# Nanobody variants against 6-carboxy-5,6,7,8-tetrahydropterin synthase

Target sequence: MFTISVETHFQASHQLTLPDGSKEPVHNHDWVVTASLSSEKLNNMGVVMDFHTLKAMVDKTVAGFDNTALDNISYFQQNNPSAENVAKYIYDKLRNELHEGVKLRSIRVVEEPGCSAKFRE

Starting nanobody (VHH) sequence: EVQLVESGGGLVQPGGSLTLSCAASGFTFSNIFMAWYRQAPGKKRELVAGVFSDGVTFYMDSVKGRFTISRDNAKNSVYLQMNSLRAEDTAVYYCAAYDLGKDYTSYWGQGTLVTVSS

The site on the target, 6-carboxy-5,6,7,8-tetrahydropterin synthase, comprised a helical face from H52 to A63 and loop residues around N43–D50 and L98–V102. In the starting design, binder F33, Y37, L47 and CDR2 lay along the helix and the adjoining target D50, while CDR3 and binder W108 met the loops. Numbering is sequential along each chain and follows no antibody scheme.

All structures and binding outcomes here were computed, not measured. Each step edited the best design so far, the incumbent, and was compared with it.

## CDR2 and CDR3 across the helix and loops

The F58Y/S106M variant was compared with the starting design, and its predicted binding was judged better. Binder M106 gave up the serine's additional hydrogen bond to target N44, kept the backbone one, and settled against target M45, a suitable nonpolar partner. Binder Y58 covered target A56 as the phenylalanine had. Elsewhere, binder Y98 gained contact with target M49 and a hydrogen bond to the D50 backbone, while binder Y104 lost contact with target L98. Neither edit could be credited alone, and both were carried forward.

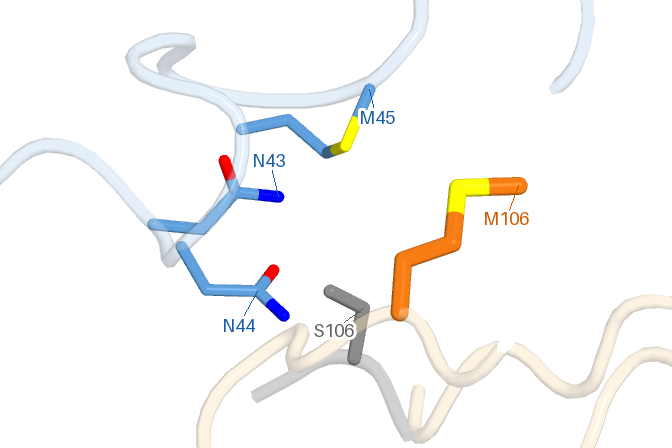
S106M beside target N43, N44 and M45, with the old side chain in gray, the new one in orange and target residues in blue. Only one of the repeated predictions is pictured each time, with dashes for its possible hydrogen bonds; the text goes by what most predictions agree on, which may be fewer bonds.

The L100S/K102Y edits reduced predicted affinity for the target. In the incumbent, binder L100 rested against target T53, and binder K102 made a backbone hydrogen bond to target H99. The variant could not be placed reliably, so its contacts were unknown. Exchanging leucine for a small polar residue may have removed useful packing, but the tyrosine could also have been responsible. The pair was dropped.

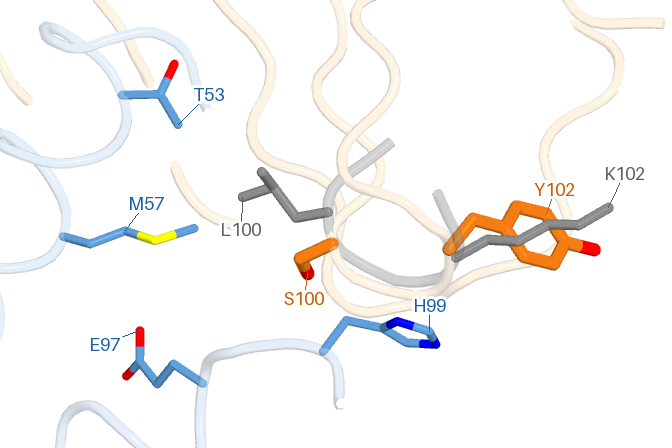
L100S/K102Y with target T53, M57, E97 and H99.

For the V56R/G101S variant, computed affinity declined sharply. Binder V56 had lain against target K60, and binder G101 had grazed target H99. No dependable model of the new complex emerged. Arginine beside a lysine would bring like charges together, a plausible cause that could not be separated from the loss of glycine's flexibility. Neither edit was kept.

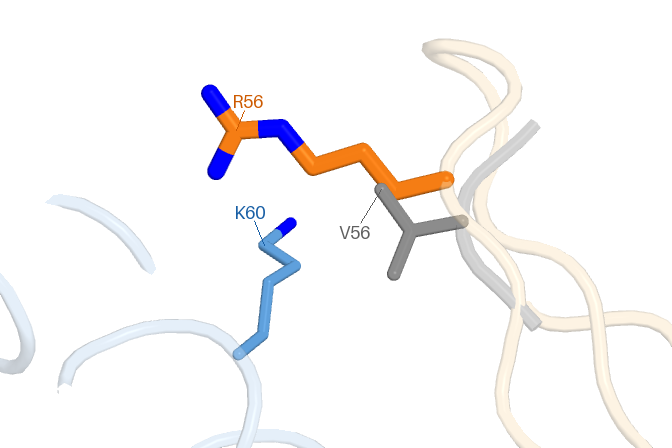
V56R beside target K60.

The binder bearing T105R was predicted to perform like the incumbent. Threonine had only brushed target N44, whereas the longer arginine lay against it. The fuller contact with this polar loop residue brought no evident benefit, and the incumbent stood.

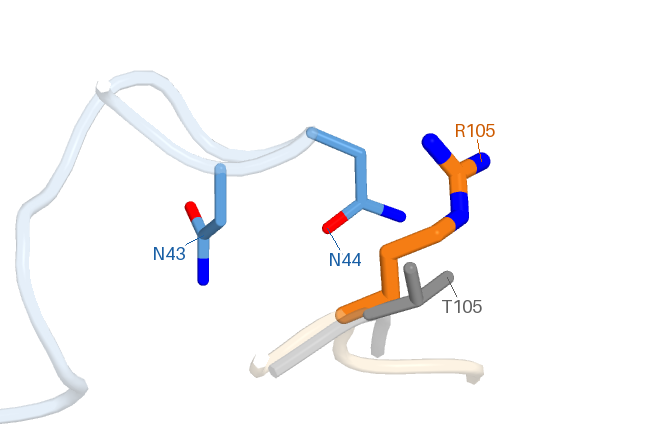
T105R with target N43 and N44.

Modelling F52Y suggested much poorer binding to the target. Binder F52 had sat among target A56, M57 and K60, where a methyl group, a thioether and the lysine's hydrocarbon stem offered a largely nonpolar surface. The variant had no trustworthy placement and was discarded. Because tyrosine adds only a hydroxyl, the patch probably lacked either room or a hydrogen-bonding partner for that group.

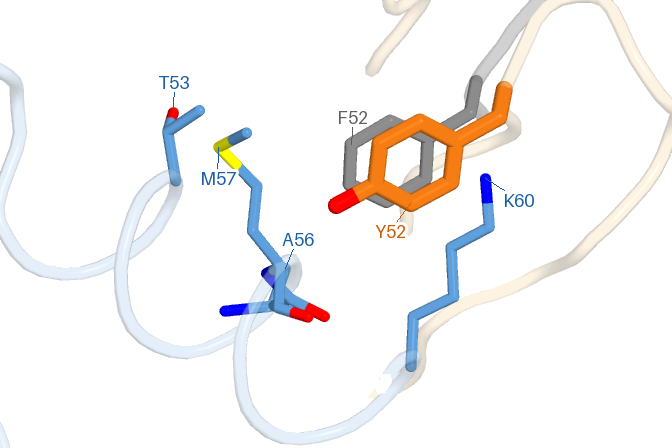
F52Y with target T53, A56, M57 and K60.

The F52L/Y104W variant was assessed against the incumbent, and its predicted binding was judged far worse. The edits replaced the binder's F52 ring on the helix and its Y104, which had contacted target M49, H99 and V102 and hydrogen-bonded to N43 and the H99 backbone. The new arrangement was uncertain. Leucine may have underfilled the helical patch, or tryptophan may have fitted the loops poorly. Both edits were set aside.

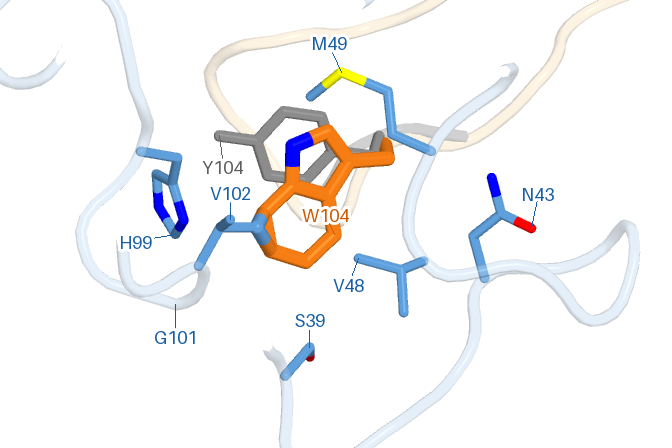
Y104W with target S39, N43, V48, M49, H99, G101 and V102.

The D54Q/M106S edits greatly reduced modelled affinity for the target. Neutral glutamine could not preserve the salt bridge from binder D54 to target K60, and the return to serine removed the side chain that had reached target M45. Either loss could have mattered, but the variant gave no reliable structure in which to examine them. The incumbent was retained.

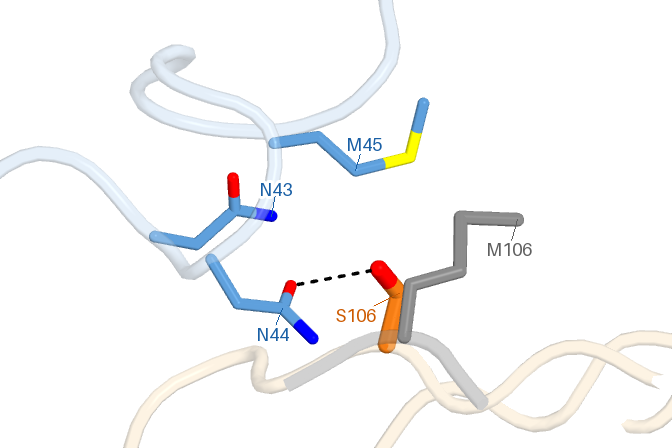
M106S with target N43, N44 and M45.

## CDR3 around target M49 and V102

For the Y98K variant, predicted affinity fell steeply. Binder Y98 had lain across target M49, D50 and T53 and hydrogen-bonded to the D50 backbone. Although lysine might have been expected to pair with that aspartate, no convincing bound arrangement was found. A long cationic side chain apparently suited this partly nonpolar spot poorly, and the edit was rejected.

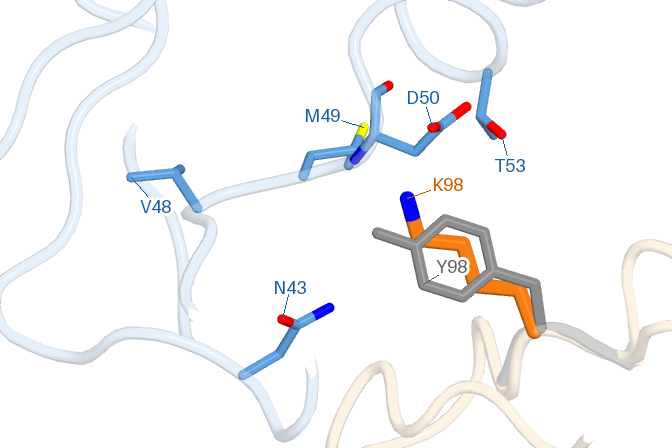
Y98K, laid onto the earlier design's pose, with target N43, V48, M49, D50 and T53.

The binder bearing Y104T/M106N underperformed the incumbent in the prediction. Binder T104 still met target V102 and formed a hydrogen bond to the V48 backbone, but lost the tyrosine's contacts with target N43, M49 and H99. Binder N106 only skimmed target D50, without the methionine's links to N44 and M45. A hydrogen bond gained between binder Y37 and target T53 evidently did not offset these losses, and the pair was not kept.

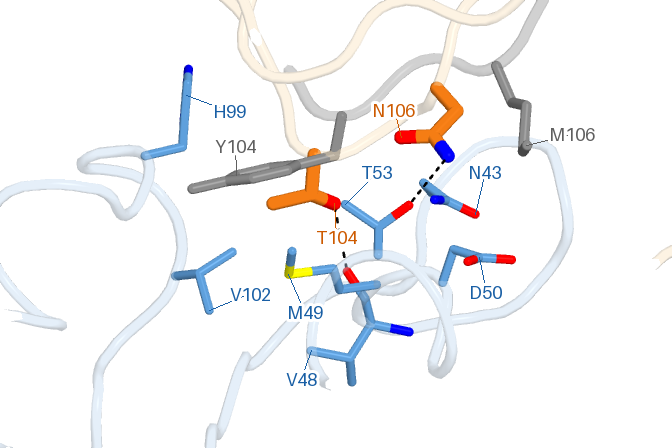
Y104T/M106N with target N43, V48, M49, D50, T53, H99 and V102.

Modelling Y104N/T105S suggested essentially unchanged binding. Binder N104 kept the backbone hydrogen bond to target N43 and the contact with V102, but no longer reached M49 or H99. Binder S105, like the threonine, scarcely met target N44, and binder Y58 gained contact with target D59. The ring at 104 thus seemed dispensable in this setting, so its removal alone was unlikely to explain the preceding step. The incumbent stayed in place.

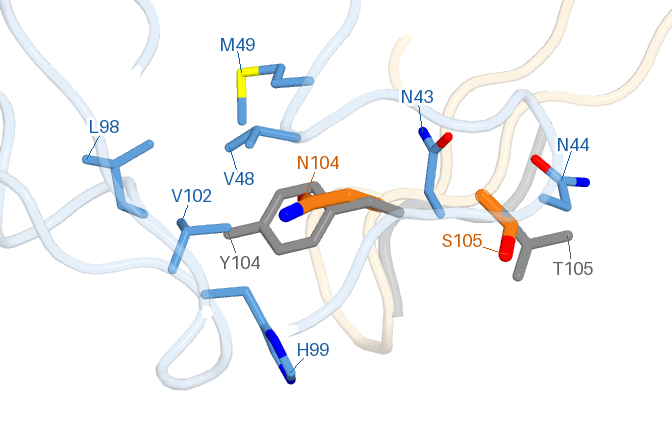
Y104N/T105S with target N43, N44, V48, M49, L98, H99 and V102.

The Y98D variant was compared with the incumbent, and its computed binding was judged better. Aspartate made only glancing contact with target M49 and T53, but the surrounding CDR3 contacts changed. Binder L100 now met target M49, and backbone-to-backbone hydrogen bonds joined binder L100 to target H99 and binder G101 to target G101. In exchange, binder K102 lost its bond to target H99, and binder Y104 lost target N43 and M49. Removing the bulky ring may have let the loop settle more favorably. Y98D was carried forward.

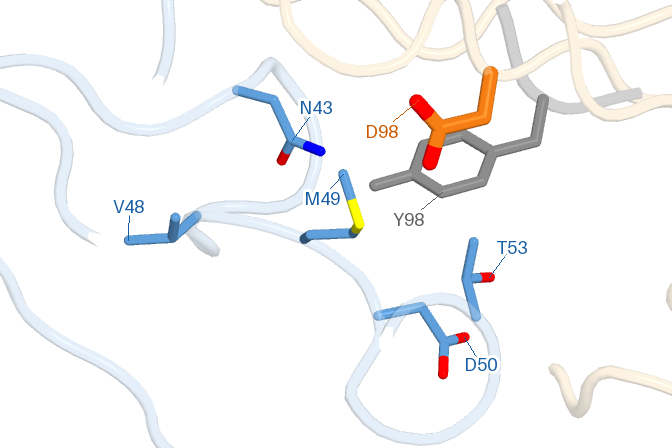
Y98D with target N43, V48, M49, D50 and T53.

## The helical face from target T53 to A63

The F52D edit severely reduced predicted affinity for the target. It put a short, charged group in place of the ring that had covered target A56, M57 and K60, and the complex could no longer be modelled with confidence. Lost nonpolar contact and the cost of stripping water from a carboxylate were likely causes, consistent with the response to tyrosine here. Binder F52 was retained.

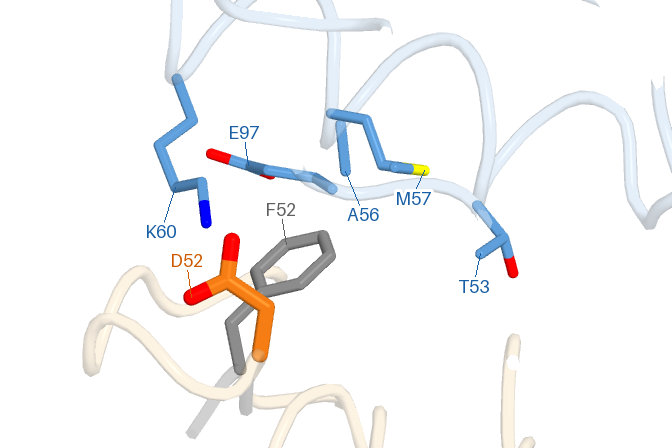
F52D, laid onto the earlier design's pose, with target T53, A56, M57, K60 and E97.

For the V56Y/T105R variant, modelled affinity improved. Binder Y56 kept the valine's contact with target K60 and extended along the helix to A63. Binder R105 lay against target N44, where threonine had lightly touched N43 and N44. Binder F33 also gained target A56, and binder Y58 both contacted and hydrogen-bonded to target D59. Since T105R alone had been neutral, the ring's longer reach was the likelier contributor, although that comparison came from an earlier incumbent. Both edits were carried forward.

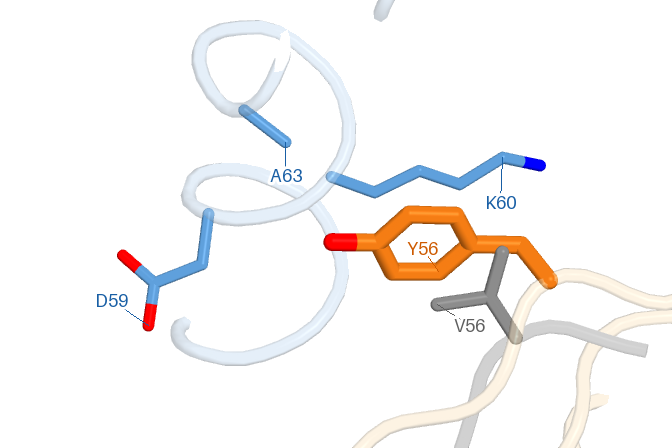
V56Y with target D59, K60 and A63.

The binder bearing D98I was predicted to outperform the incumbent. Binder D98 had by then been resting against target T53 and hydrogen-bonding to it, whereas isoleucine barely reached that residue. However, binder K102 recovered its backbone bond to target H99, and binder Y104 regained target N43 and M49. Binder N31 lost its contacts with target H99, and a close approach of like charges between binder D54 and target E97 disappeared. The benefit therefore seemed indirect, with no need for a negative charge at 98. Isoleucine entered the incumbent.

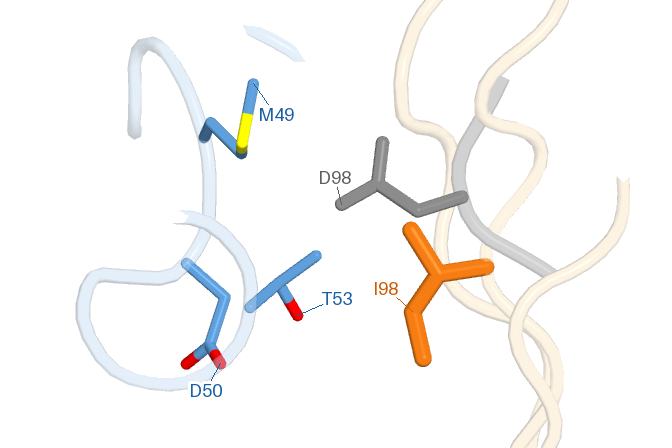
D98I with target M49, D50 and T53.

## The target loops and the end of the helix

Modelling Y104W on its own suggested poorer binding to the target. Tryptophan kept the backbone hydrogen bond to target N43 and the contacts with M49 and V102, and it added target M57 and L98. It lost the tyrosine's contact with target H99 and the hydrogen bond to that residue's backbone. Asparagine had given up the same interactions without an evident penalty, so the bulk or shape of the indole was the more plausible difficulty. Tyrosine was kept.

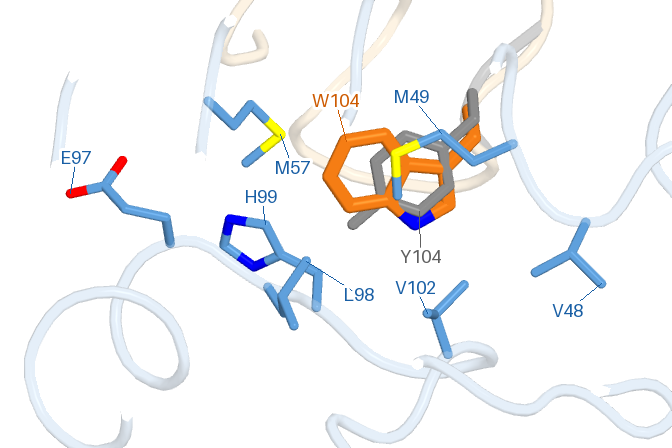
Y104W with target V48, M49, M57, E97, L98, H99 and V102.

The G101V/K102N variant was assessed against the incumbent, and its predicted binding was judged equivalent. Binder V101 brushed target H99 much as glycine had, while binder N102 lost the backbone hydrogen bond to H99 and made no persistent contact. That bond apparently contributed little. The pair was not adopted.

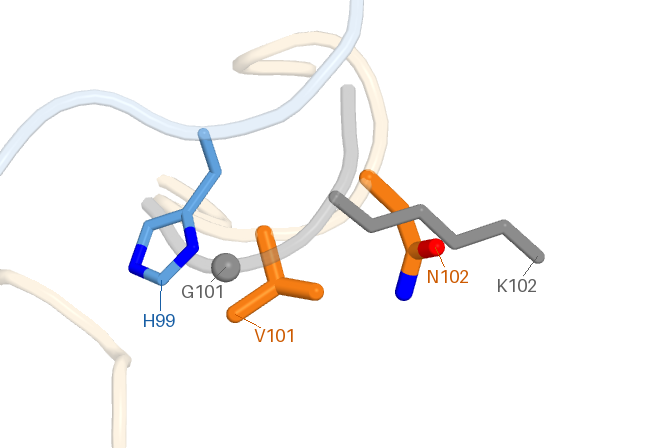
G101V/K102N beside target H99.

The Y56F edit was neutral with respect to computed affinity. Phenylalanine covered target K60 and A63 just as tyrosine had, which suggested that the ring supplied the useful contact. The hydroxyl seemed to matter little here, in contrast to binder position 52. The incumbent kept Y56.

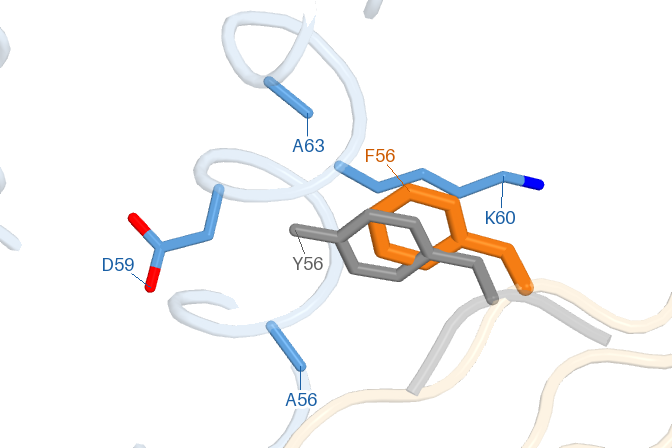
Y56F with target A56, D59, K60 and A63.

For the K102V variant, predicted affinity held steady. The binder's lysine had engaged target H99 through a backbone hydrogen bond, and valine made only marginal contact there. As with asparagine, neither the bond nor the positive charge appeared necessary. The edit was not carried forward.

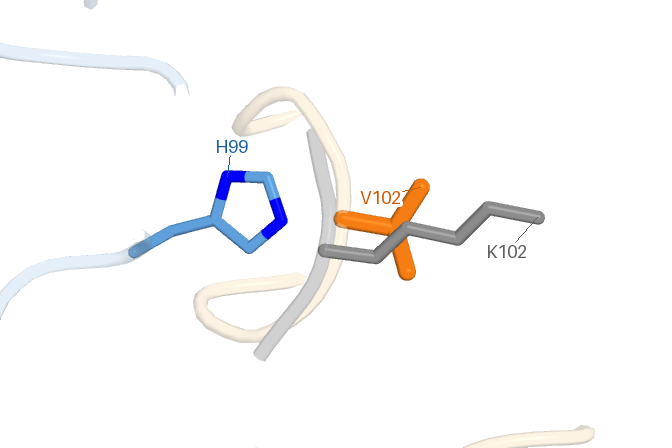
K102V beside target H99.

The binder bearing R105Y performed like the incumbent in the calculation. Tyrosine preserved the arginine's contact with target N44 and added N43. Together with the threonine and serine variants, this suggested that additional side-chain contact on these asparagines was worth little. Binder R105 remained.

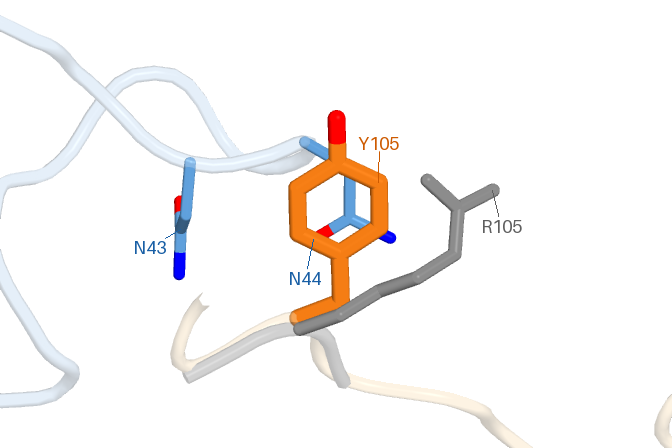
R105Y with target N43 and N44.

## The whole interface

The best design overall was the incumbent established by D98I. It differed from the start by V56Y/F58Y/Y98I/T105R/S106M, its predicted binding was far better, and its interface was modelled with confidence.

Final nanobody sequence: EVQLVESGGGLVQPGGSLTLSCAASGFTFSNIFMAWYRQAPGKKRELVAGVFSDGYTYYMDSVKGRFTISRDNAKNSVYLQMNSLRAEDTAVYYCAAIDLGKDYRMYWGQGTLVTVSS

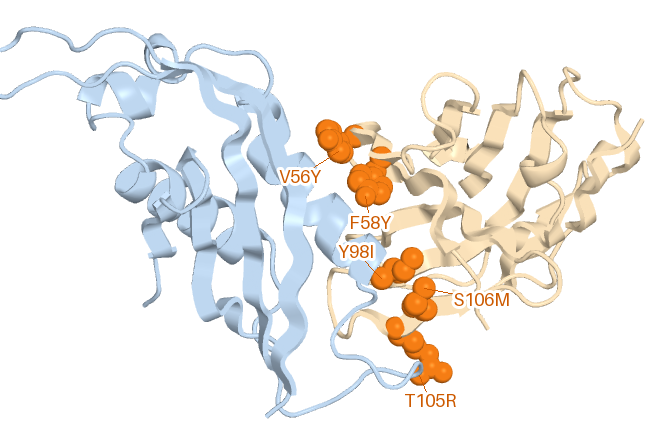
The whole final complex, with the target in pale blue, the binder in pale orange and the side chains that differ from the start as orange spheres.

On the helix, the predictions favored an aromatic CDR2. The clearest preference was for binder F52 against target A56, M57 and K60. Beside it, tyrosine or phenylalanine at binder position 56 spanned target K60 and A63, binder Y58 covered target A56 and D59, and binder D54 paired with target K60, although positions 54 and 58 were never edited alone. Binder F33, Y37 and L47 met target T53, D50 and H52, respectively, and were not varied.

On the loops, the predictions favored isoleucine at binder position 98, ahead of aspartate and then tyrosine, apparently for its effect on neighboring contacts. Binder Y104 and M106 made backbone hydrogen bonds to target N43 and N44, with the tyrosine against target M49, H99 and V102 and the methionine against target M45 and D50. Support for methionine came only from paired edits, as did the tolerance of asparagine at 104. Binder positions 101, 102 and 105 accepted several replacements with little change.

The predictions argued against tyrosine or aspartate at binder position 52, lysine at 98 and tryptophan at 104. With less certainty, because the edits came in pairs, they also disfavored leucine at 52, arginine at 56, loss of the acid at 54, and small polar residues at 100 or 106. Overall, they favored a binder that laid rings along the target helix, offered target K60 a negative charge, and fitted CDR3 against the loops without excess bulk.